The site on this multiubiquitin domain-containing protein from an unclassified Mesorhizobium posed a mixed chemical problem. Phenylalanine, valine and proline side chains offered nonpolar surface to bury, while nearby carboxylates and loop backbone would be costly to shield from water without polar partners. Mutants of a nanobody were compared in turn with the best design so far, termed the current lead. All structures and outcomes were computed, and none was tested experimentally.

Target sequence: MSDNEHGDKHDDKHDDNFEFYIDGTLYTTDQHHLTGLQIKTIGQVQGNFLLYEEAEGDKPDMAVSDGQTVTFNRGHVRHFFSVPPATFGWN

Starting nanobody sequence: QVQLQESGGGLVQAGGSLRLSCAASGSLSSDYYMGWYRQAPGKQREFVAISHNGRNPSAGSVKGRFTISRDNAKNTVYLQMNSLEPEDTAVYYCNVYQNGESYWGQGTQVTVSA

The predicted pose of the binder on its target:
């Protein structure tokens, strides 16, 4: 049987999911807190790449280290991008 | 082996514009990152902008003023620098990242006078 399915979808499937972008791709999580490493893992970002969060306005983008905790709030979509390692072996 | 040739630096008054170019040649993979970094005297080299797969993020300190663009047919990246300020004075370096390795140009000096 086949069928088509099941149309057993409920409107209550709209859980409290938090949205964020990594390198222009949308991801969701049901976790209020993720570390930088967890964010990179969700986005399949290579572990040696640096994660940054886009700042609003003219403020500098903020680096997000692998151990740093990011807290997600409902209705606030956060935007990240990744950068390959470069010269950063200088520090 | 990847070779990078930067050009377009120079002296400009505050508020002015410059356009940097960087052409890559050599053993380029089918998938590589190209970008710009800068280093002011006495400071560490810092990220400015990068281009990969149609995405062109830039550092917050230059966002809205600098725009990276890329011509894949020429393996060339550009940095359009508008509304320049004296704190933008630095040597600007082109970078290619591919297969776990970084390649750097020799740098081009940008000097912004008050």

Residues were numbered sequentially along each chain, not by an antibody scheme. In the starting model, binder Tyr33, Ile50 and Tyr97, one from each complementarity-determining region (CDR), converged on target Pro84. CDR2 also reached target Asp23 and Phe81, while framework aromatics covered parts of the target segment from Phe81 to Thr87.

Introduced into the starting design, R55W and P57M left predicted binding about the same and were not retained. In CDR2, Trp55 gave up the arginine's hydrogen bond to the target Asp23 backbone but reached Phe81, while Met57 kept target Phe81 and added Glu54. The extra packing may have offset the lost bond.

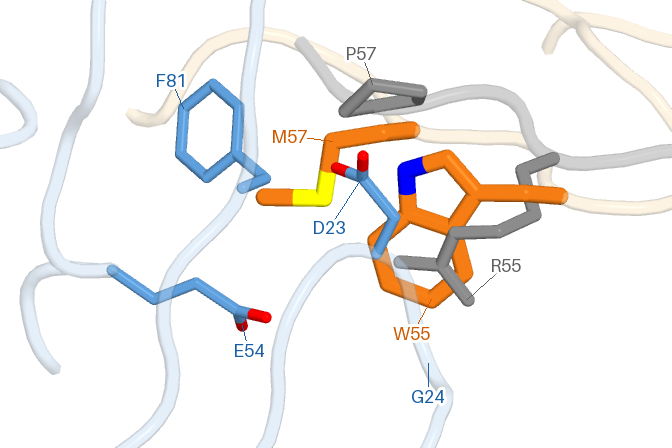
R55W and P57M beside target Asp23, Gly24, Glu54 and Phe81, with old side chains gray, new ones orange and target residues blue. These views use one predicted model apiece and draw its polar contacts as dashes; the text counts only contacts that most of the models share.

The Y33T and S102N mutant was predicted to be strongly destabilizing for binding. Tyr33 in CDR1 had rested against target Phe49 and Pro84, whereas Ser102 in CDR3 had only grazed target Pro85 and Ala86. Loss of the ring was a plausible cause, but the mutant could not be placed reliably on the target.

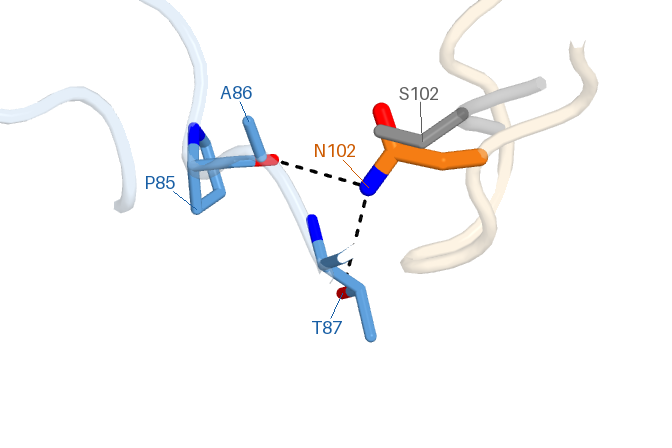
S102N near target Pro85, Ala86 and Thr87.

The sequence containing Y97I was modelled as binding far more loosely. In CDR3, Tyr97 had covered target Phe49, Pro84 and Pro85. Isoleucine yielded no dependable bound structure, so the contacts could not show why this nonpolar replacement fared badly.

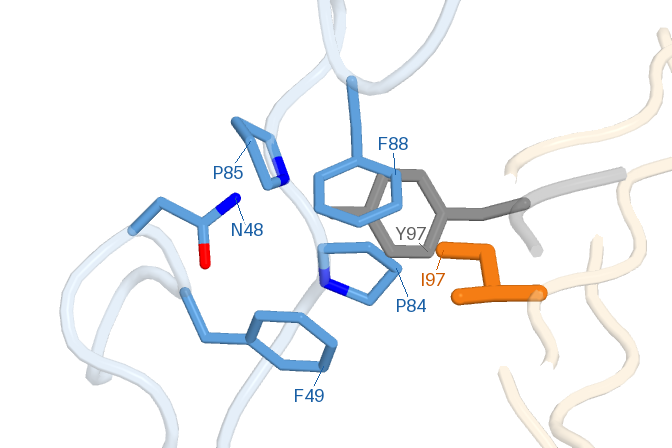
Y97I among target Asn48, Phe49, Pro84, Pro85 and Phe88.

Adding H52R and P57N was predicted to tighten binding, and this mutant became the current lead. In CDR2, His52 had lacked a steady partner, but Arg52 formed a salt bridge with target Asp23. Asn57 stayed against target Phe81 and hydrogen-bonded to Glu54, so both carboxylates acquired complementary partners. The nanobody also shifted: its Tyr33 bonded to target Ser82, and its Tyr37 reached target Val83 and the Pro84 backbone, while links from binder Gly60 to target Asp61 and binder Tyr97 to target Pro85 were lost.

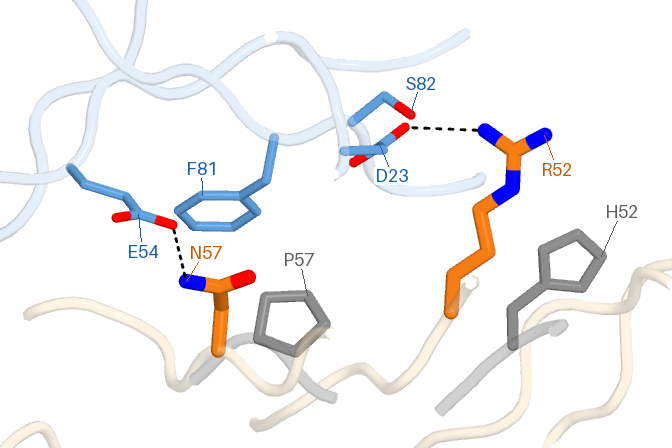
H52R and P57N with target Asp23, Glu54, Phe81 and Ser82.

The computed affinity with Y33L and R55S trailed far behind that of the current lead. Binder Leu33 still met target Phe49 but lost Pro84 and, having no hydroxyl, the hydrogen bond to Ser82. In CDR2, Ser55 only brushed target Asp23 and Gly24, where arginine had packed. Nonpolar character alone was perhaps insufficient at position 33.

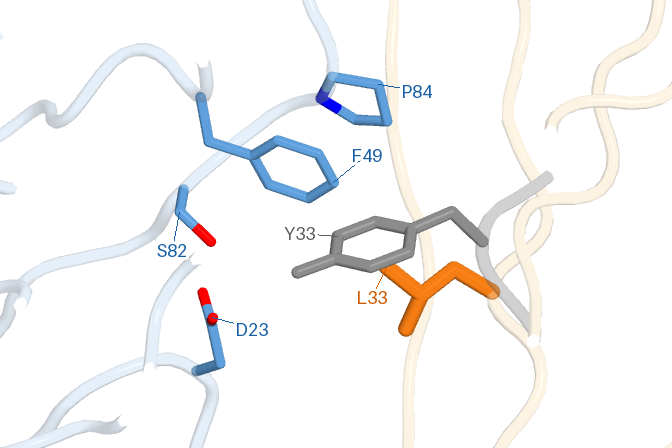
Y33L beside target Asp23, Phe49, Ser82 and Pro84.

Swapped into the current lead, Y33R and N57F severely impaired predicted binding. They removed the binder side chains that had hydrogen-bonded to target Ser82 and Glu54. No trustworthy complex emerged, and neither replacement could be blamed alone.

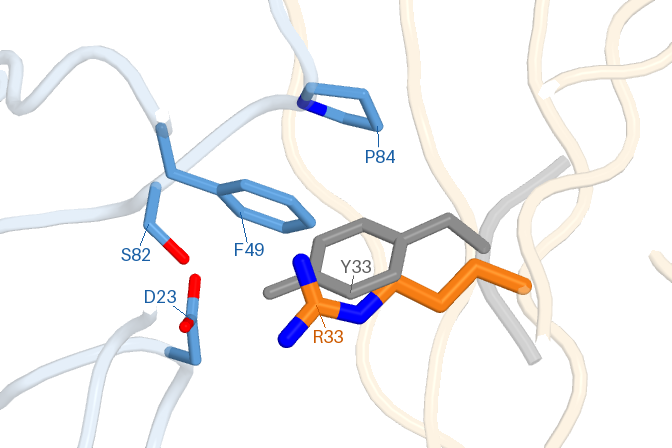
Y33R near target Asp23, Phe49, Ser82 and Pro84.

The CDR2 pair N57P and S58A was computed to be highly destabilizing. Restoring proline preserved packing against target Phe81 but removed the bond to Glu54, while Ala58, like serine, scarcely reached target Asp61. Binder Tyr33 also lost its bond to target Ser82, suggesting that the disturbance spread beyond the loop.

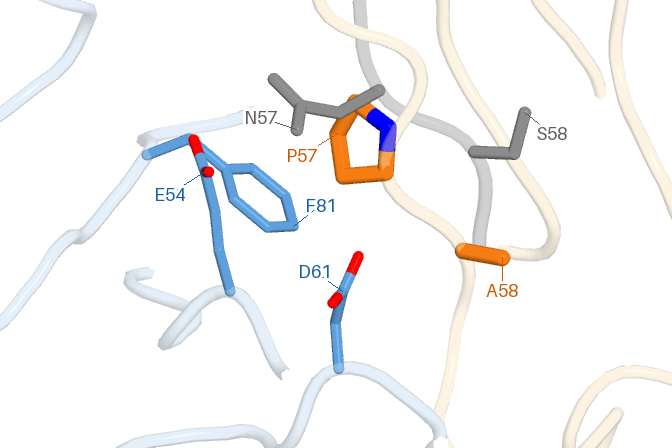
N57P and S58A with target Glu54, Asp61 and Phe81.

The sequence carrying Y33R and N53D was predicted to bind much more loosely. Binder Arg33 gained a salt bridge to target Asp23 and bonded to the Ser82 backbone, but left Phe49 and Pro84. In CDR2, Asn53 had bonded to the target Asp23 backbone, whereas Asp53 found no lasting partner, possibly because the carboxylates repelled each other.

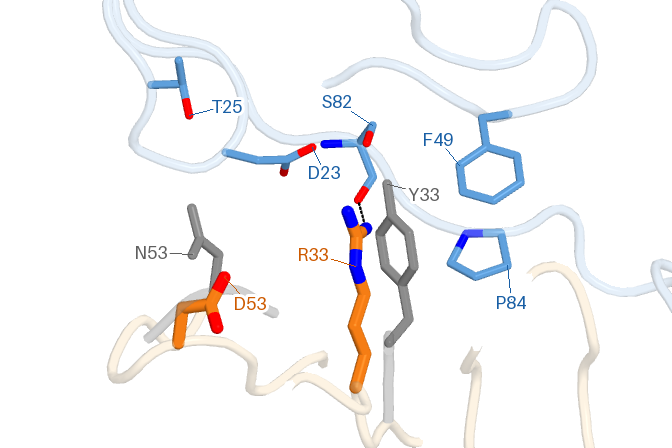
Y33R and N53D among target Asp23, Thr25, Phe49, Ser82 and Pro84.

Adding N57L and S58T was expected to weaken binding greatly. Binder Leu57 lay against target Tyr52, Asp61 and Phe81 but could not hydrogen-bond to Glu54, and binder Thr58 remained peripheral. Packing of binder Phe47 against target Phe81 and binder Arg52 against target Asp23 also lapsed. The new contacts apparently did not repay these losses.

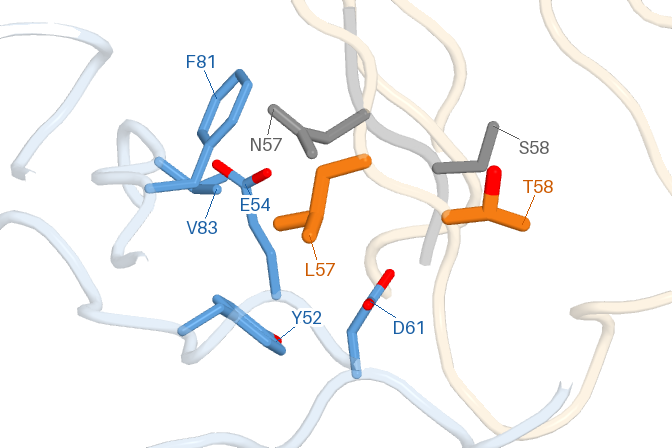
N57L and S58T near target Tyr52, Glu54, Asp61, Phe81 and Val83.

With R52Y and N57M, modelled affinity fell far short of the current lead's. Binder Tyr52 made no persistent contact in place of the salt bridge to target Asp23, and binder Met57 retained target Phe81 without the bond to Glu54. Withdrawing these partners from both acids probably accounted for the decline.

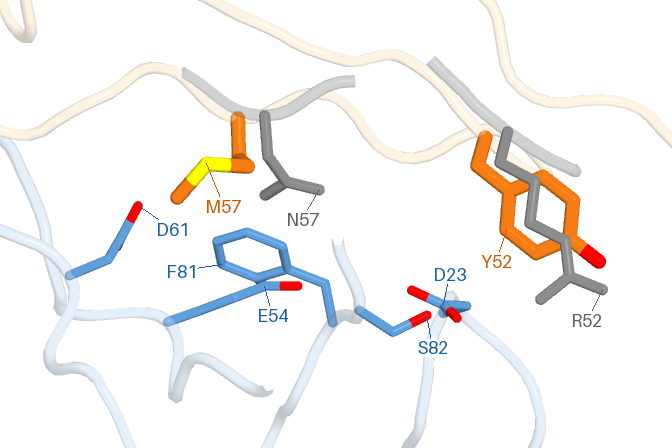
R52Y and N57M beside target Asp23, Glu54 and Phe81.

Placed in the current lead, R55V and E101K improved predicted binding and were carried forward. In CDR2, Val55 kept contact with target Asp23 but not Gly24. In CDR3, Lys101 just grazed target Phe88, whereas glutamate had made no steady contact. These contacts did not explain the gain, although exchanging an acid for a base may have suited the acidic target.

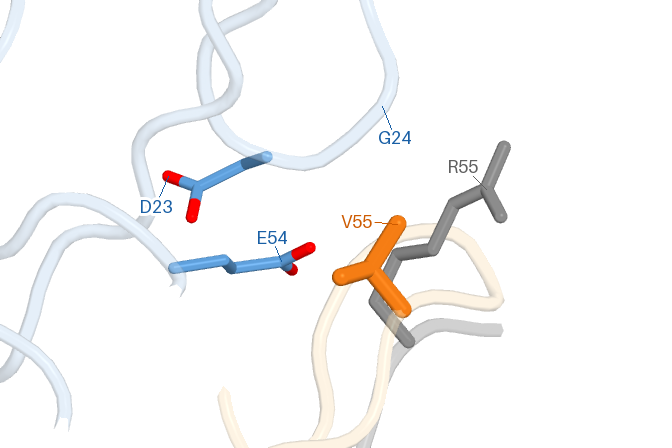
R55V with target Asp23, Gly24 and Glu54.

The S58V and Y97R mutant was strongly destabilizing in the prediction. Binder Ser58 had been marginal, but Tyr97 had bonded to target Gln46 and lain against Phe49, Pro84 and Phe88. A charge might be poorly accommodated on that nonpolar patch, though no reliable arrangement was obtained to support the inference.

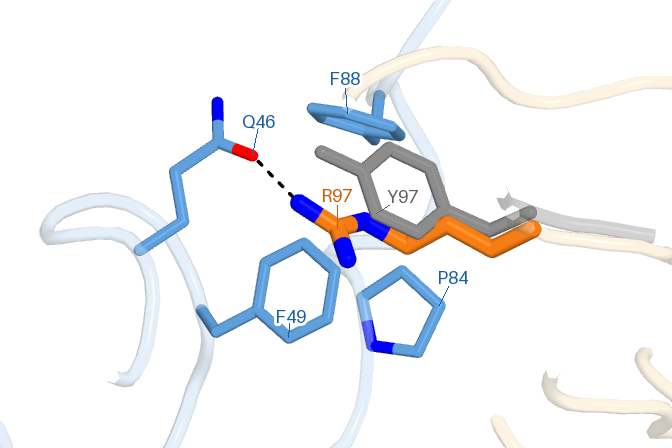
Y97R among target Gln46, Phe49, Pro84 and Phe88.

The sequence containing Y33R and K101M was computed to bind far less tightly. Binder Arg33 paired with target Asp23, bonded to Ser82 and kept Phe49, yet lost Pro84. Binder Met101 skimmed target Phe88 as lysine had. Additional polar bonds seemed a poor substitute for a ring against proline, although losing the lysine may also have mattered.

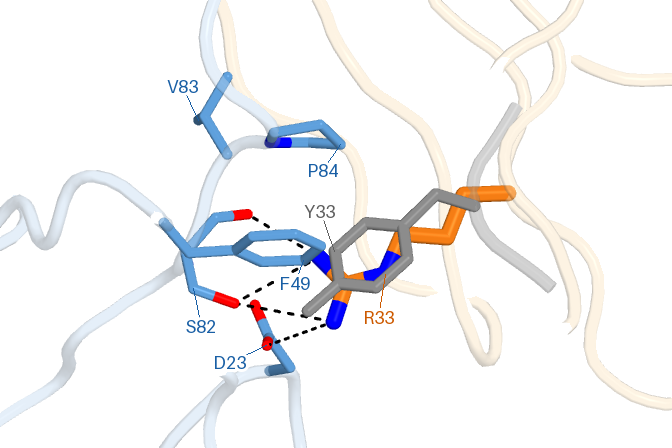
Y33R with target Asp23, Phe49, Ser82, Val83 and Pro84.

Adding Y97T was predicted to make binding tighter, and the replacement was kept. Binder Thr97 lost the bond to target Gln46 but retained Phe49, Pro84 and Phe88, and framework Arg45 gained a bond to the target Ala86 backbone. A compact residue may have let this target loop settle closer. Isoleucine, somewhat larger and lacking a hydroxyl, had been tried in an earlier background, so the contrast could reflect chemistry or context.

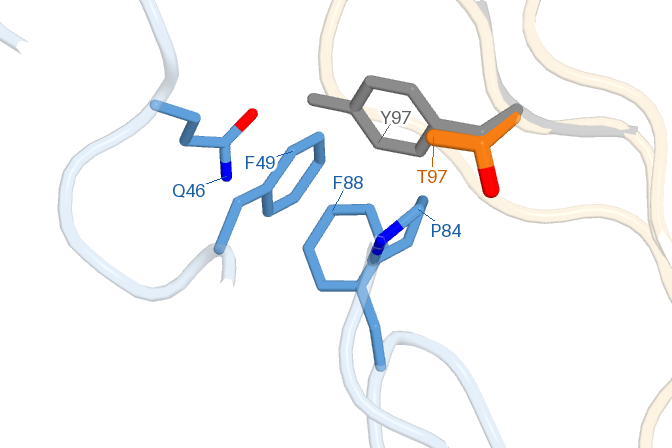
Y97T beside target Gln46, Phe49, Pro84 and Phe88.

The predicted affinity conferred by R52S trailed that of the current lead. Binder Ser52 hardly reached target Asp23, and a new hydrogen bond from binder Tyr33 to that aspartate evidently did not make up for the salt bridge. This single replacement supported a contribution from Arg52 itself.

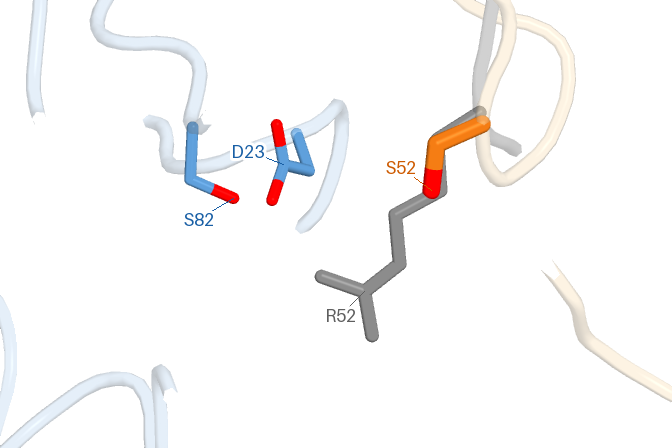
R52S near target Asp23 and Ser82.

Swapped into the current lead, N53G made little difference to modelled binding and was not adopted. Glycine gave up the asparagine's bonds to target Thr25 and the Asp23 backbone, while binder Phe47 regained target Phe81. Either those bonds were worth little or the recovered packing balanced them.

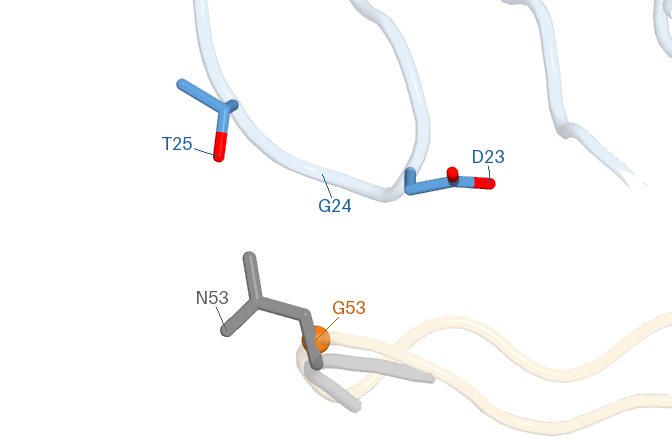
N53G with target Asp23, Gly24 and Thr25.

The R52E mutant was predicted to be severely destabilizing. It placed a binder carboxylate near target Asp23, where arginine had formed a salt bridge. Turning attraction into repulsion would explain a larger penalty than that of serine.

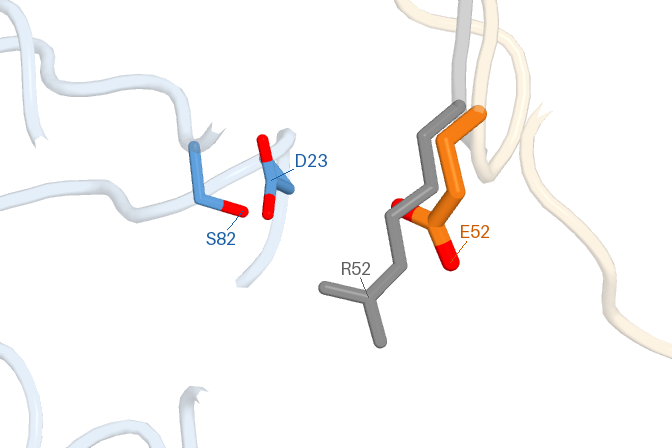
R52E beside target Asp23 and Ser82.

The sequence bearing S102R was modelled as binding more loosely. Binder Ser102 had by then nestled against target Phe88 and bonded to its backbone, whereas arginine only brushed target Pro84, Pro85 and Asn91. Binder Arg45 lost its bond to target Ala86, and binder Thr97 and Trp104 lost packing on the same loop, suggesting that the long side chain disrupted a close fit.

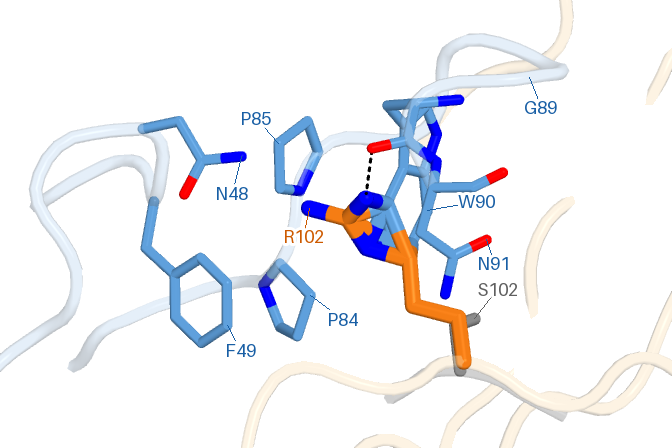
S102R near target Phe49, Pro84, Pro85, Trp90 and Asn91.

The best design overall combined H52R, R55V, P57N, Y97T and E101K. It was predicted to bind far better than the starting nanobody, through a confidently modelled interface.

Final sequence: QVQLQESGGGLVQAGGSLRLSCAASGSLSSDYYMGWYRQAPGKQREFVAISRNGVNNSAGSVKGRFTISRDNAKNTVYLQMNSLEPEDTAVYYCNVTQNGKSYWGQGTQVTVSA

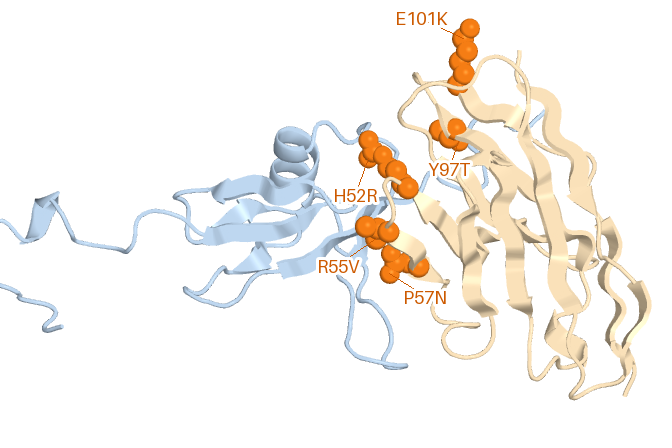
The final complex, with the target pale blue, the binder pale orange and side chains differing from the start as orange spheres.

Taken together, the predictions favored a binder that covered the target's nonpolar patch and supplied partners for the neighboring acids. Binder Tyr33 provided a ring for target Phe49 and Pro84 and a hydrogen bond to Ser82. In CDR2, the preferred residues were a positive arginine at 52, facing target Asp23, and a polar asparagine at 57, between target Glu54 and Phe81, although positions 33 and 57 were never varied alone. In CDR3, small hydroxyl-bearing residues at 97 and 102 suited the surface around target Phe88. Framework Tyr37, Arg45, Phe47, Tyr93 and Trp104, all left unchanged, lined the target segment from Val83 to Trp90, and binder Lys63 paired with target Asp61. Binder position 53 tolerated glycine, while Val55 and Lys101 were supported only as a pair. The predictions disfavored removing or reversing the charge at 52, arginine at 102, isoleucine or arginine at 97 in the backgrounds tried, and every mutant that gave up Tyr33 or Asn57.